The target is an HTH merR-type domain-containing protein: MTIAEVSRKYNLSADTLRYYERIGLIPTVHRSKSGIRDYTVEDCAWVEFAKCMRGAGIQVEALIEYVSLFQQGEDTTEARKQILIEQRELLLERMEEMRQTLERLNSKIDRYEQTVAVAEQKLRRE

Starting antibody Fv, numbered sequentially along each chain: VH: QVQLVESGGGVVQPGRSLRLSCAASGFTFSKYAMHWVRQAPGKGLEWVAVIWDDGESKYSVDSVKGRFTISRDNSKNTLFLQMNSLRAEDTAVYYCAKNPLENGRPDAMDVWGQGTTVTVSS VL: QSVLTQPPSVSAAPGQKVTISCSGSSSNGDLVGVSWYQQLPGTAPKLLIYDYTKRASGIPDRFSGSKSGTSTTLGITGLQTGDEADYYCGTLDIDRQAYVFGGGTKLTVL

A model of the two together, with the target as the first chain:
Amino acid sequence: MTIAEVSRKYNLSADTLRYYERIGLIPTVHRSKSGIRDYTVEDCAWVEFAKCMRGAGIQVEALIEYVSLFQQGEDTTEARKQILIEQRELLLERMEEMRQTLERLNSKIDRYEQTVAVAEQKLRRE
Amino acid sequence: QVQLVESGGGVVQPGRSLRLSCAASGFTFSKYAMHWVRQAPGKGLEWVAVIWDDGESKYSVDSVKGRFTISRDNSKNTLFLQMNSLRAEDTAVYYCAKNPLENGRPDAMDVWGQGTTVTVSS
Amino acid sequence: QSVLTQPPSVSAAPGQKVTISCSGSSSNGDLVGVSWYQQLPGTAPKLLIYDYTKRASGIPDRFSGSKSGTSTTLGITGLQTGDEADYYCGTLDIDRQAYVFGGGTKLTVL
């Protein structure tokens, strides 16, 4: 696939795709004989993985290290697993913060409804 | 041995243009990302722009987008900053700086020039 | 507002240790490759530390970098009067595809 096709498929600009490759967030993309980027199925899988993990709030530095370890070979499987475990723990912390925020919002909504209900009740008596 | 020398600074009126140059020597210029950084009088460092070694990947701070253009001529080992529609807030010392690693991400600046001064005033 | 926060000033006596913190504005992982720069009065900045912990060529080992979570720290031991300078952290902001400096920390050696 060309970079333009990948850009449309994953909704990432061509500049973003080149940037991800250059910073090591995805491995070096395959090139045609003319030197033009020609994304294989594997290259596209890495683009999808990077987009998904970043959308979930996984730290960019951790993803860069993960890609680097993957490129070093199978001896790094346990180190790569450990990166994902650490990122899972950070994600769980963020989910708890979001849960607490939702709880506060629900409480504010409940108080608002109580205030409106009281005001409406007064109007109806008179 | 590794050296960067800026030139092209001066005093200009608001709305005018300047072009800064940075002459590089002592390293393989074409393999390194290059930066422009500025510092207003009495203020901190502000990153302005980067151009990667491919000469196509260019990025800049929002305040200069559409006005400043970074470019390079690898055959002449020269980095450029074209500054259009200059404003008083662009007044600063402008440094060029080199990324430390060949084909590396532009996350550091190991060699700096001495800077060239741009003053924008009426 | 800067993505990177530094204390505006720190001070210590000669021979002591000082640390300067550099913290991201959020706990996301969009900042990559923290570096530290020294700027002596009237001079261009000088790279001390790159990639969180790596000393630049010619930098003595009394300068060190460390990382913990979203916070990065420059440590200076054996403080000398010649260390009196402004210190900046800087990093690559992936989402903005831009480099960003912290606001700077003035080190005073008393």

All structures and binding effects here were computed rather than measured, and may be mistaken.

## Variant 1: light D93Y

Light D93Y replaced a CDR-L3 aspartate that only grazed target Y19. Predicted binding was weaker. No reliable pose emerged, so crowding by the larger ring remained a guess.

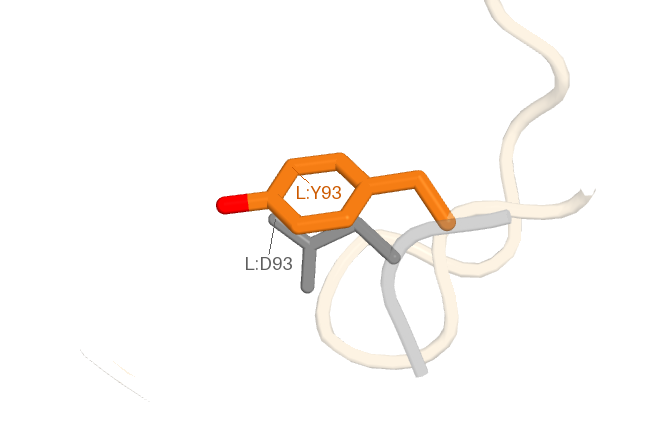
Light D93Y, with the old side chain gray and the new one orange; target residues, blue elsewhere, were too distant to draw. Only one of the repeated predictions is pictured each time, with dashes for its possible hydrogen bonds; only those that persist from model to model count as bonds in the text.

## Variant 2: heavy D53Q and Y59V

In CDR-H2, heavy D53Q removed a charge paired with target R22, and heavy Y59V removed a ring resting on target Y19. Expected affinity hardly changed, and neither mutation was kept. Heavy Q53 made no steady contact, but heavy V59 still touched Y19, and a new hydrogen bond from heavy S57 to R22 may have compensated.

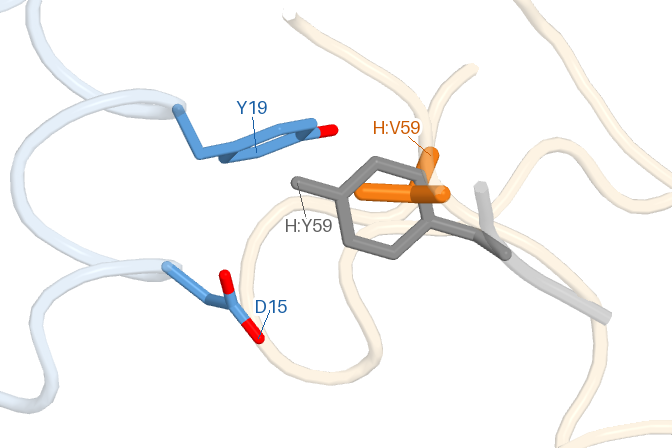
Heavy Y59V beside target D15 and Y19.

## Variant 3: heavy Y59R and light I94T

Heavy Y59R put a charge where tyrosine had met target Y19, while light I94T altered a CDR-L3 contact with target Y19, I23 and V60. By the model, this variant was less likely to bind. Its placement was uncertain, but either mutation could have made a hydrophobic contact too polar.

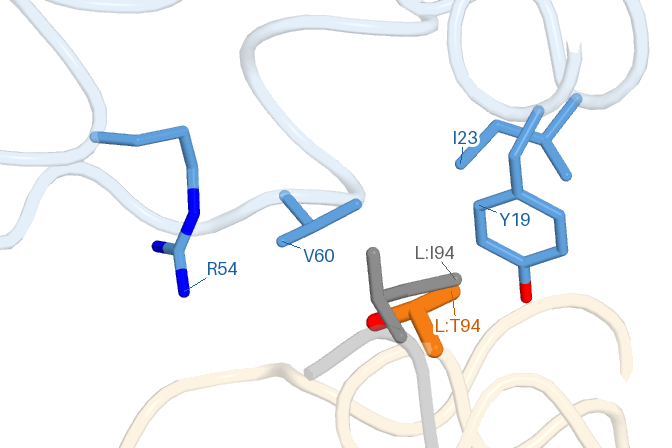
Light I94T with target Y19, I23, R54 and V60.

## Variant 4: light Q97N

Light Q97N shortened a CDR-L3 side chain lying against target Y19. The mutation was expected to reduce affinity. No dependable structure resulted; perhaps asparagine offered too little nonpolar surface to the target's ring.

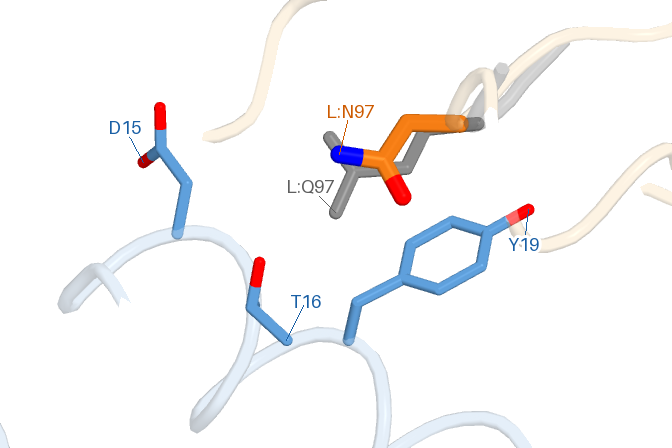
Light Q97N near target D15, T16 and Y19.

## Variant 5: heavy R105P

Heavy R105P replaced the CDR-H3 arginine that leaned on target I23. Predicted binding weakened, and the pose was unresolved. Proline lacks arginine's reach and charge and restricts the backbone, any of which could have mattered.

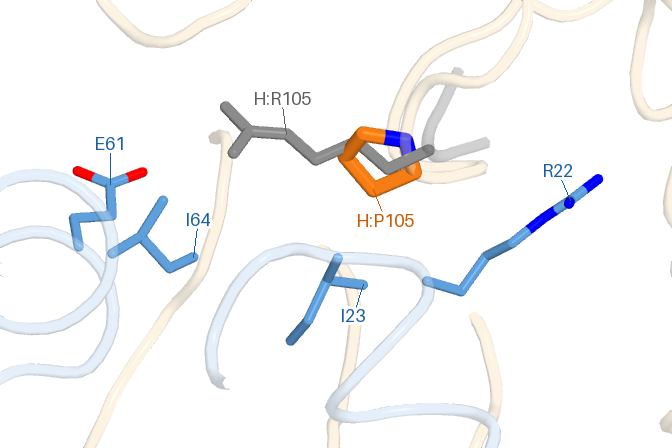
Heavy R105P with target R22, I23, E61 and I64.

## Variant 6: heavy W52Y and Y59H

Heavy W52Y shrank a CDR-H2 ring touching target Y19, R22 and I23, and heavy Y59H shrank another touching Y19. Predicted binding stayed about level, so the parent sequence stood. Heavy Y52 retained only R22, and heavy H59 merely brushed Y19, suggesting that the lost packing contributed little.

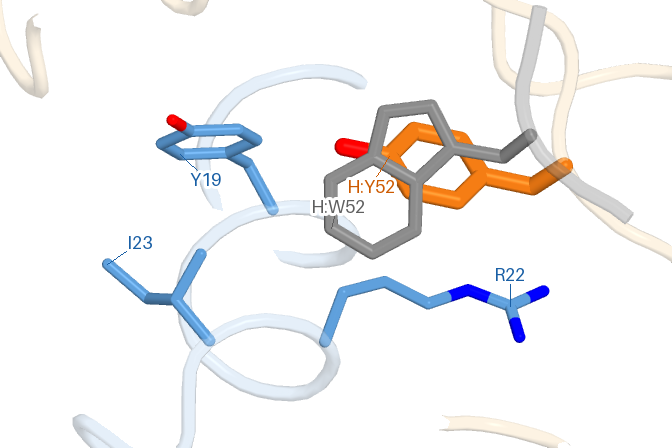
Heavy W52Y beside target Y19, R22 and I23.

## Variant 7: light V32W and A98V

Light V32W enlarged a CDR-L1 residue set against target V60 and I64, and light A98V enlarged one scarcely reaching target Y19. The model rated binding less likely and gave no trustworthy pose. Either site may have lacked room for the added bulk.

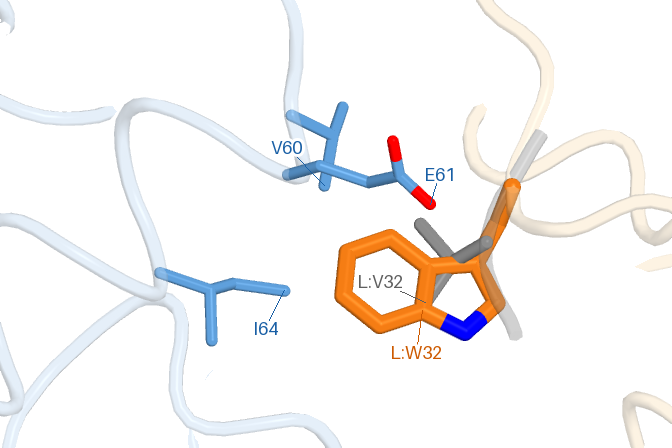
Light V32W with target V60, E61 and I64.

## Variant 8: heavy D53R and R105I

Heavy D53R reversed a charge paired with target R22, while heavy R105I changed the residue resting on target I23. Together they were expected to reduce affinity. Contacts could not be assigned, but repulsion from R22 and loss of the long CDR-H3 arginine were both plausible causes.

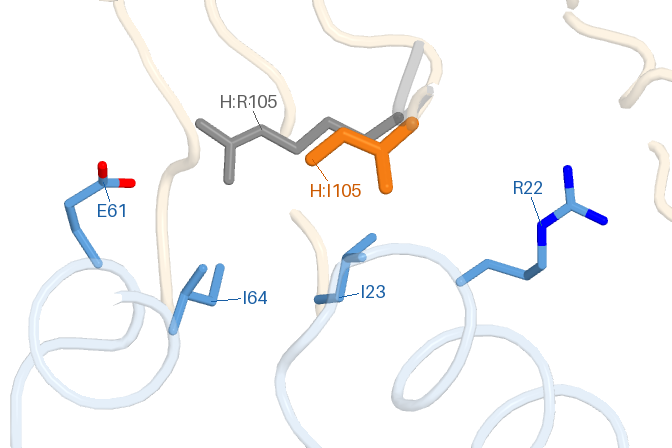
Heavy R105I, overlaid on the parent sequence's pose, with target R22, I23, E61 and I64.

## Variant 9: light Q97L

Light Q97L exchanged the glutamine against target Y19 for a nonpolar residue of similar size. Predicted binding was far stronger, and this variant became the parent sequence.

Leucine packed against target D15, T16 and Y19. Heavy Y59 gained packing against D15 and a hydrogen bond to its backbone, and the light G33 backbone hydrogen-bonded to target E61, although heavy W52 lost target I23. With asparagine ranking below glutamine and leucine well above, this position apparently rewarded nonpolar surface. Unlike an amide, leucine can be buried without sacrificing hydrogen bonds to water.

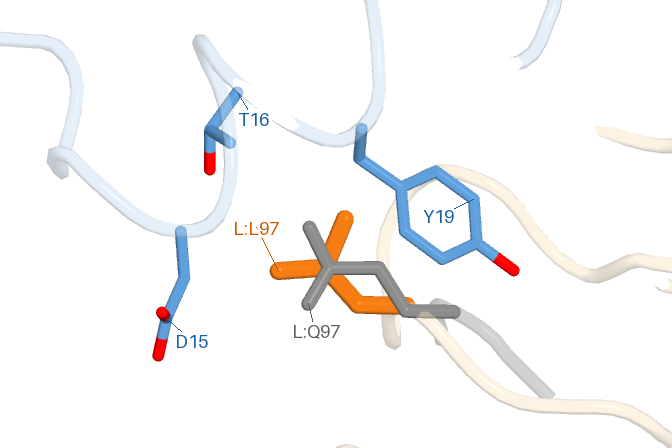
Light Q97L with target D15, T16 and Y19.

## Variant 10: heavy Y59F and light Y52W

Heavy Y59F removed the hydroxyl from a residue that touched target D15 and Y19 and hydrogen-bonded to the D15 backbone. Light Y52W enlarged a CDR-L2 ring that packed against and hydrogen-bonded to target E61. Expected affinity was essentially unchanged, and neither was carried forward.

Light W52 preserved the E61 contacts, and heavy F59 met target D15, R18 and Y19. Target R22 traded heavy D53 for heavy S57, while light I94 lost Y19. Gains and losses may have cancelled.

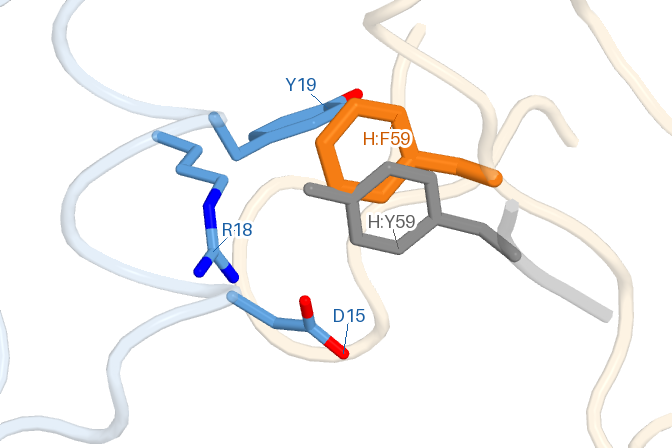
Heavy Y59F beside target D15, R18 and Y19.

## Variant 11: heavy R105V

Heavy R105V put a short, branched residue where arginine had touched target I23. Predicted binding was far weaker, with no reliable pose. Proline, isoleucine (in a pair) and valine had all fared poorly here, suggesting a need for arginine's length or charge.

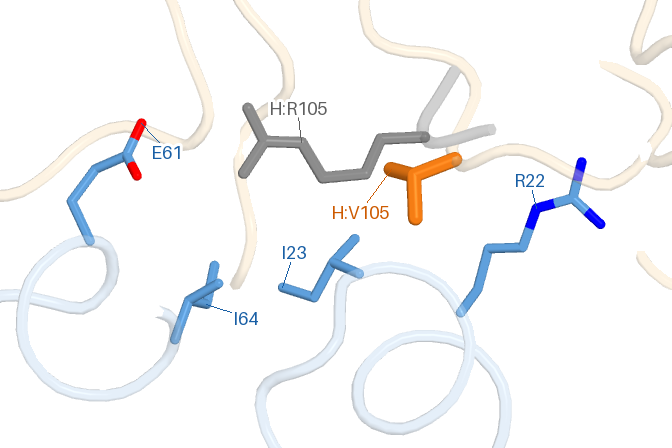
Heavy R105V, overlaid on the parent sequence's pose, with target R22, I23, E61 and I64.

## Variant 12: heavy S57D and light I94V

Heavy S57D added a charge in CDR-H2 where serine had skimmed target R18. Light I94V trimmed a residue touching target Y19, I23, R54 and V60. The pair was expected to enhance affinity, and both joined the parent sequence.

Heavy D57 formed salt bridges with target R18, R22 and R37, and heavy Y59 gained a hydrogen bond to the Y19 backbone. Light V94 kept all of isoleucine's partners except R54. A carboxylate facing clustered arginines offered the likeliest explanation, though neither mutation was tested alone.

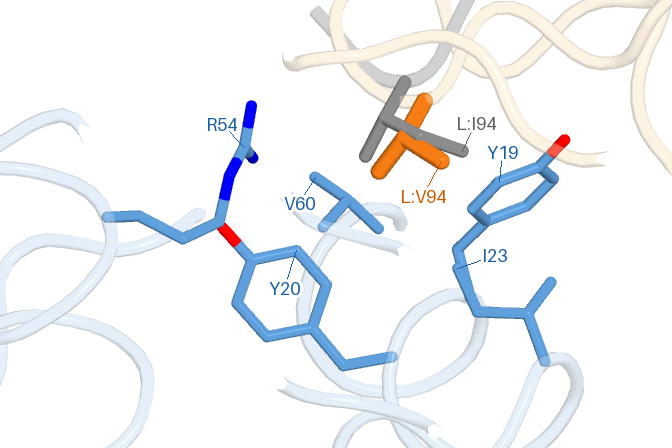
Light I94V among target Y19, Y20, I23, R54 and V60.

## Variant 13: heavy W52F and light V32A

Heavy W52F shrank the ring against target Y19 and R22, and light V32A shortened a side chain against target V60, E61 and I64. This variant was more likely to bind, by the model, and became the parent sequence.

Heavy F52 touched only R22, and light A32 only E61. Target E61 gained a salt bridge to heavy R105 and lost one to light K67, while heavy D57 stopped packing against R22. The smaller residues may have let the interface settle differently, but their separate contributions were unknown.

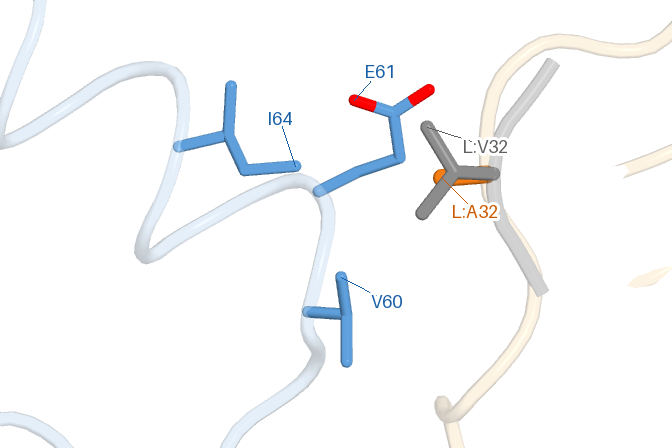
Light V32A near target V60, E61 and I64.

## Variant 14: light A32Y and Y52H

Light A32Y enlarged the alanine touching target E61, and light Y52H replaced the ring that packed against and hydrogen-bonded to that glutamate. Predicted binding fell below that of the parent sequence.

Light Y32 reached target E61 and I64, while light H52 kept only the hydrogen bond. Light D30 gained contacts with target R54 and V60, but heavy R105 lost its E61 salt bridge and light G29 its backbone hydrogen bond to V60. Added bulk may have shifted CDR-L1, although the histidine could also have been responsible.

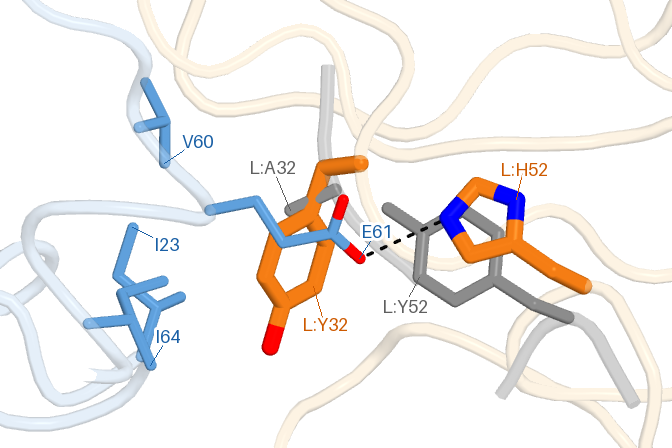
Light A32Y and Y52H with target I23, V60, E61 and I64.

## What the predictions favored

Variant 13 was best overall, with far stronger predicted binding than the start. It carried heavy W52F and S57D, and light V32A, I94V and Q97L.

Final sequence: VH: QVQLVESGGGVVQPGRSLRLSCAASGFTFSKYAMHWVRQAPGKGLEWVAVIFDDGEDKYSVDSVKGRFTISRDNSKNTLFLQMNSLRAEDTAVYYCAKNPLENGRPDAMDVWGQGTTVTVSS VL: QSVLTQPPSVSAAPGQKVTISCSGSSSNGDLAGVSWYQQLPGTAPKLLIYDYTKRASGIPDRFSGSKSGTSTTLGITGLQTGDEADYYCGTLDVDRLAYVFGGGTKLTVL

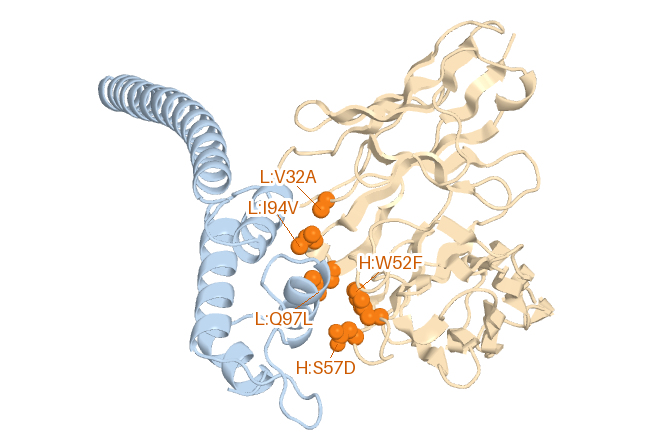
The final complex, with the target pale blue, the binder pale orange and side chains differing from the start as orange spheres.

The predictions favored nonpolar CDR-L3 residues around target Y19, most clearly leucine at light 97, with valine or isoleucine at light 94 also covering target I23 and V60. Complementary charges surrounded this patch: heavy D53, D54 and D57 faced the arginine cluster around target R22, light D95 paired with target R54, and heavy R105 spanned target I23 and E61. Aromatic residues at heavy 52, heavy 59 and light 52 tolerated some exchange, while a small residue at light 32 appeared to suit a loop whose backbone bonded to target V60 and E61.

The model disfavored short amides at light 97, tyrosine at light 93, and short nonpolar residues at heavy 105. Paired mutations also argued, less firmly, against bulky rings at light 32, a polar residue at light 94, and added positive charge in CDR-H2.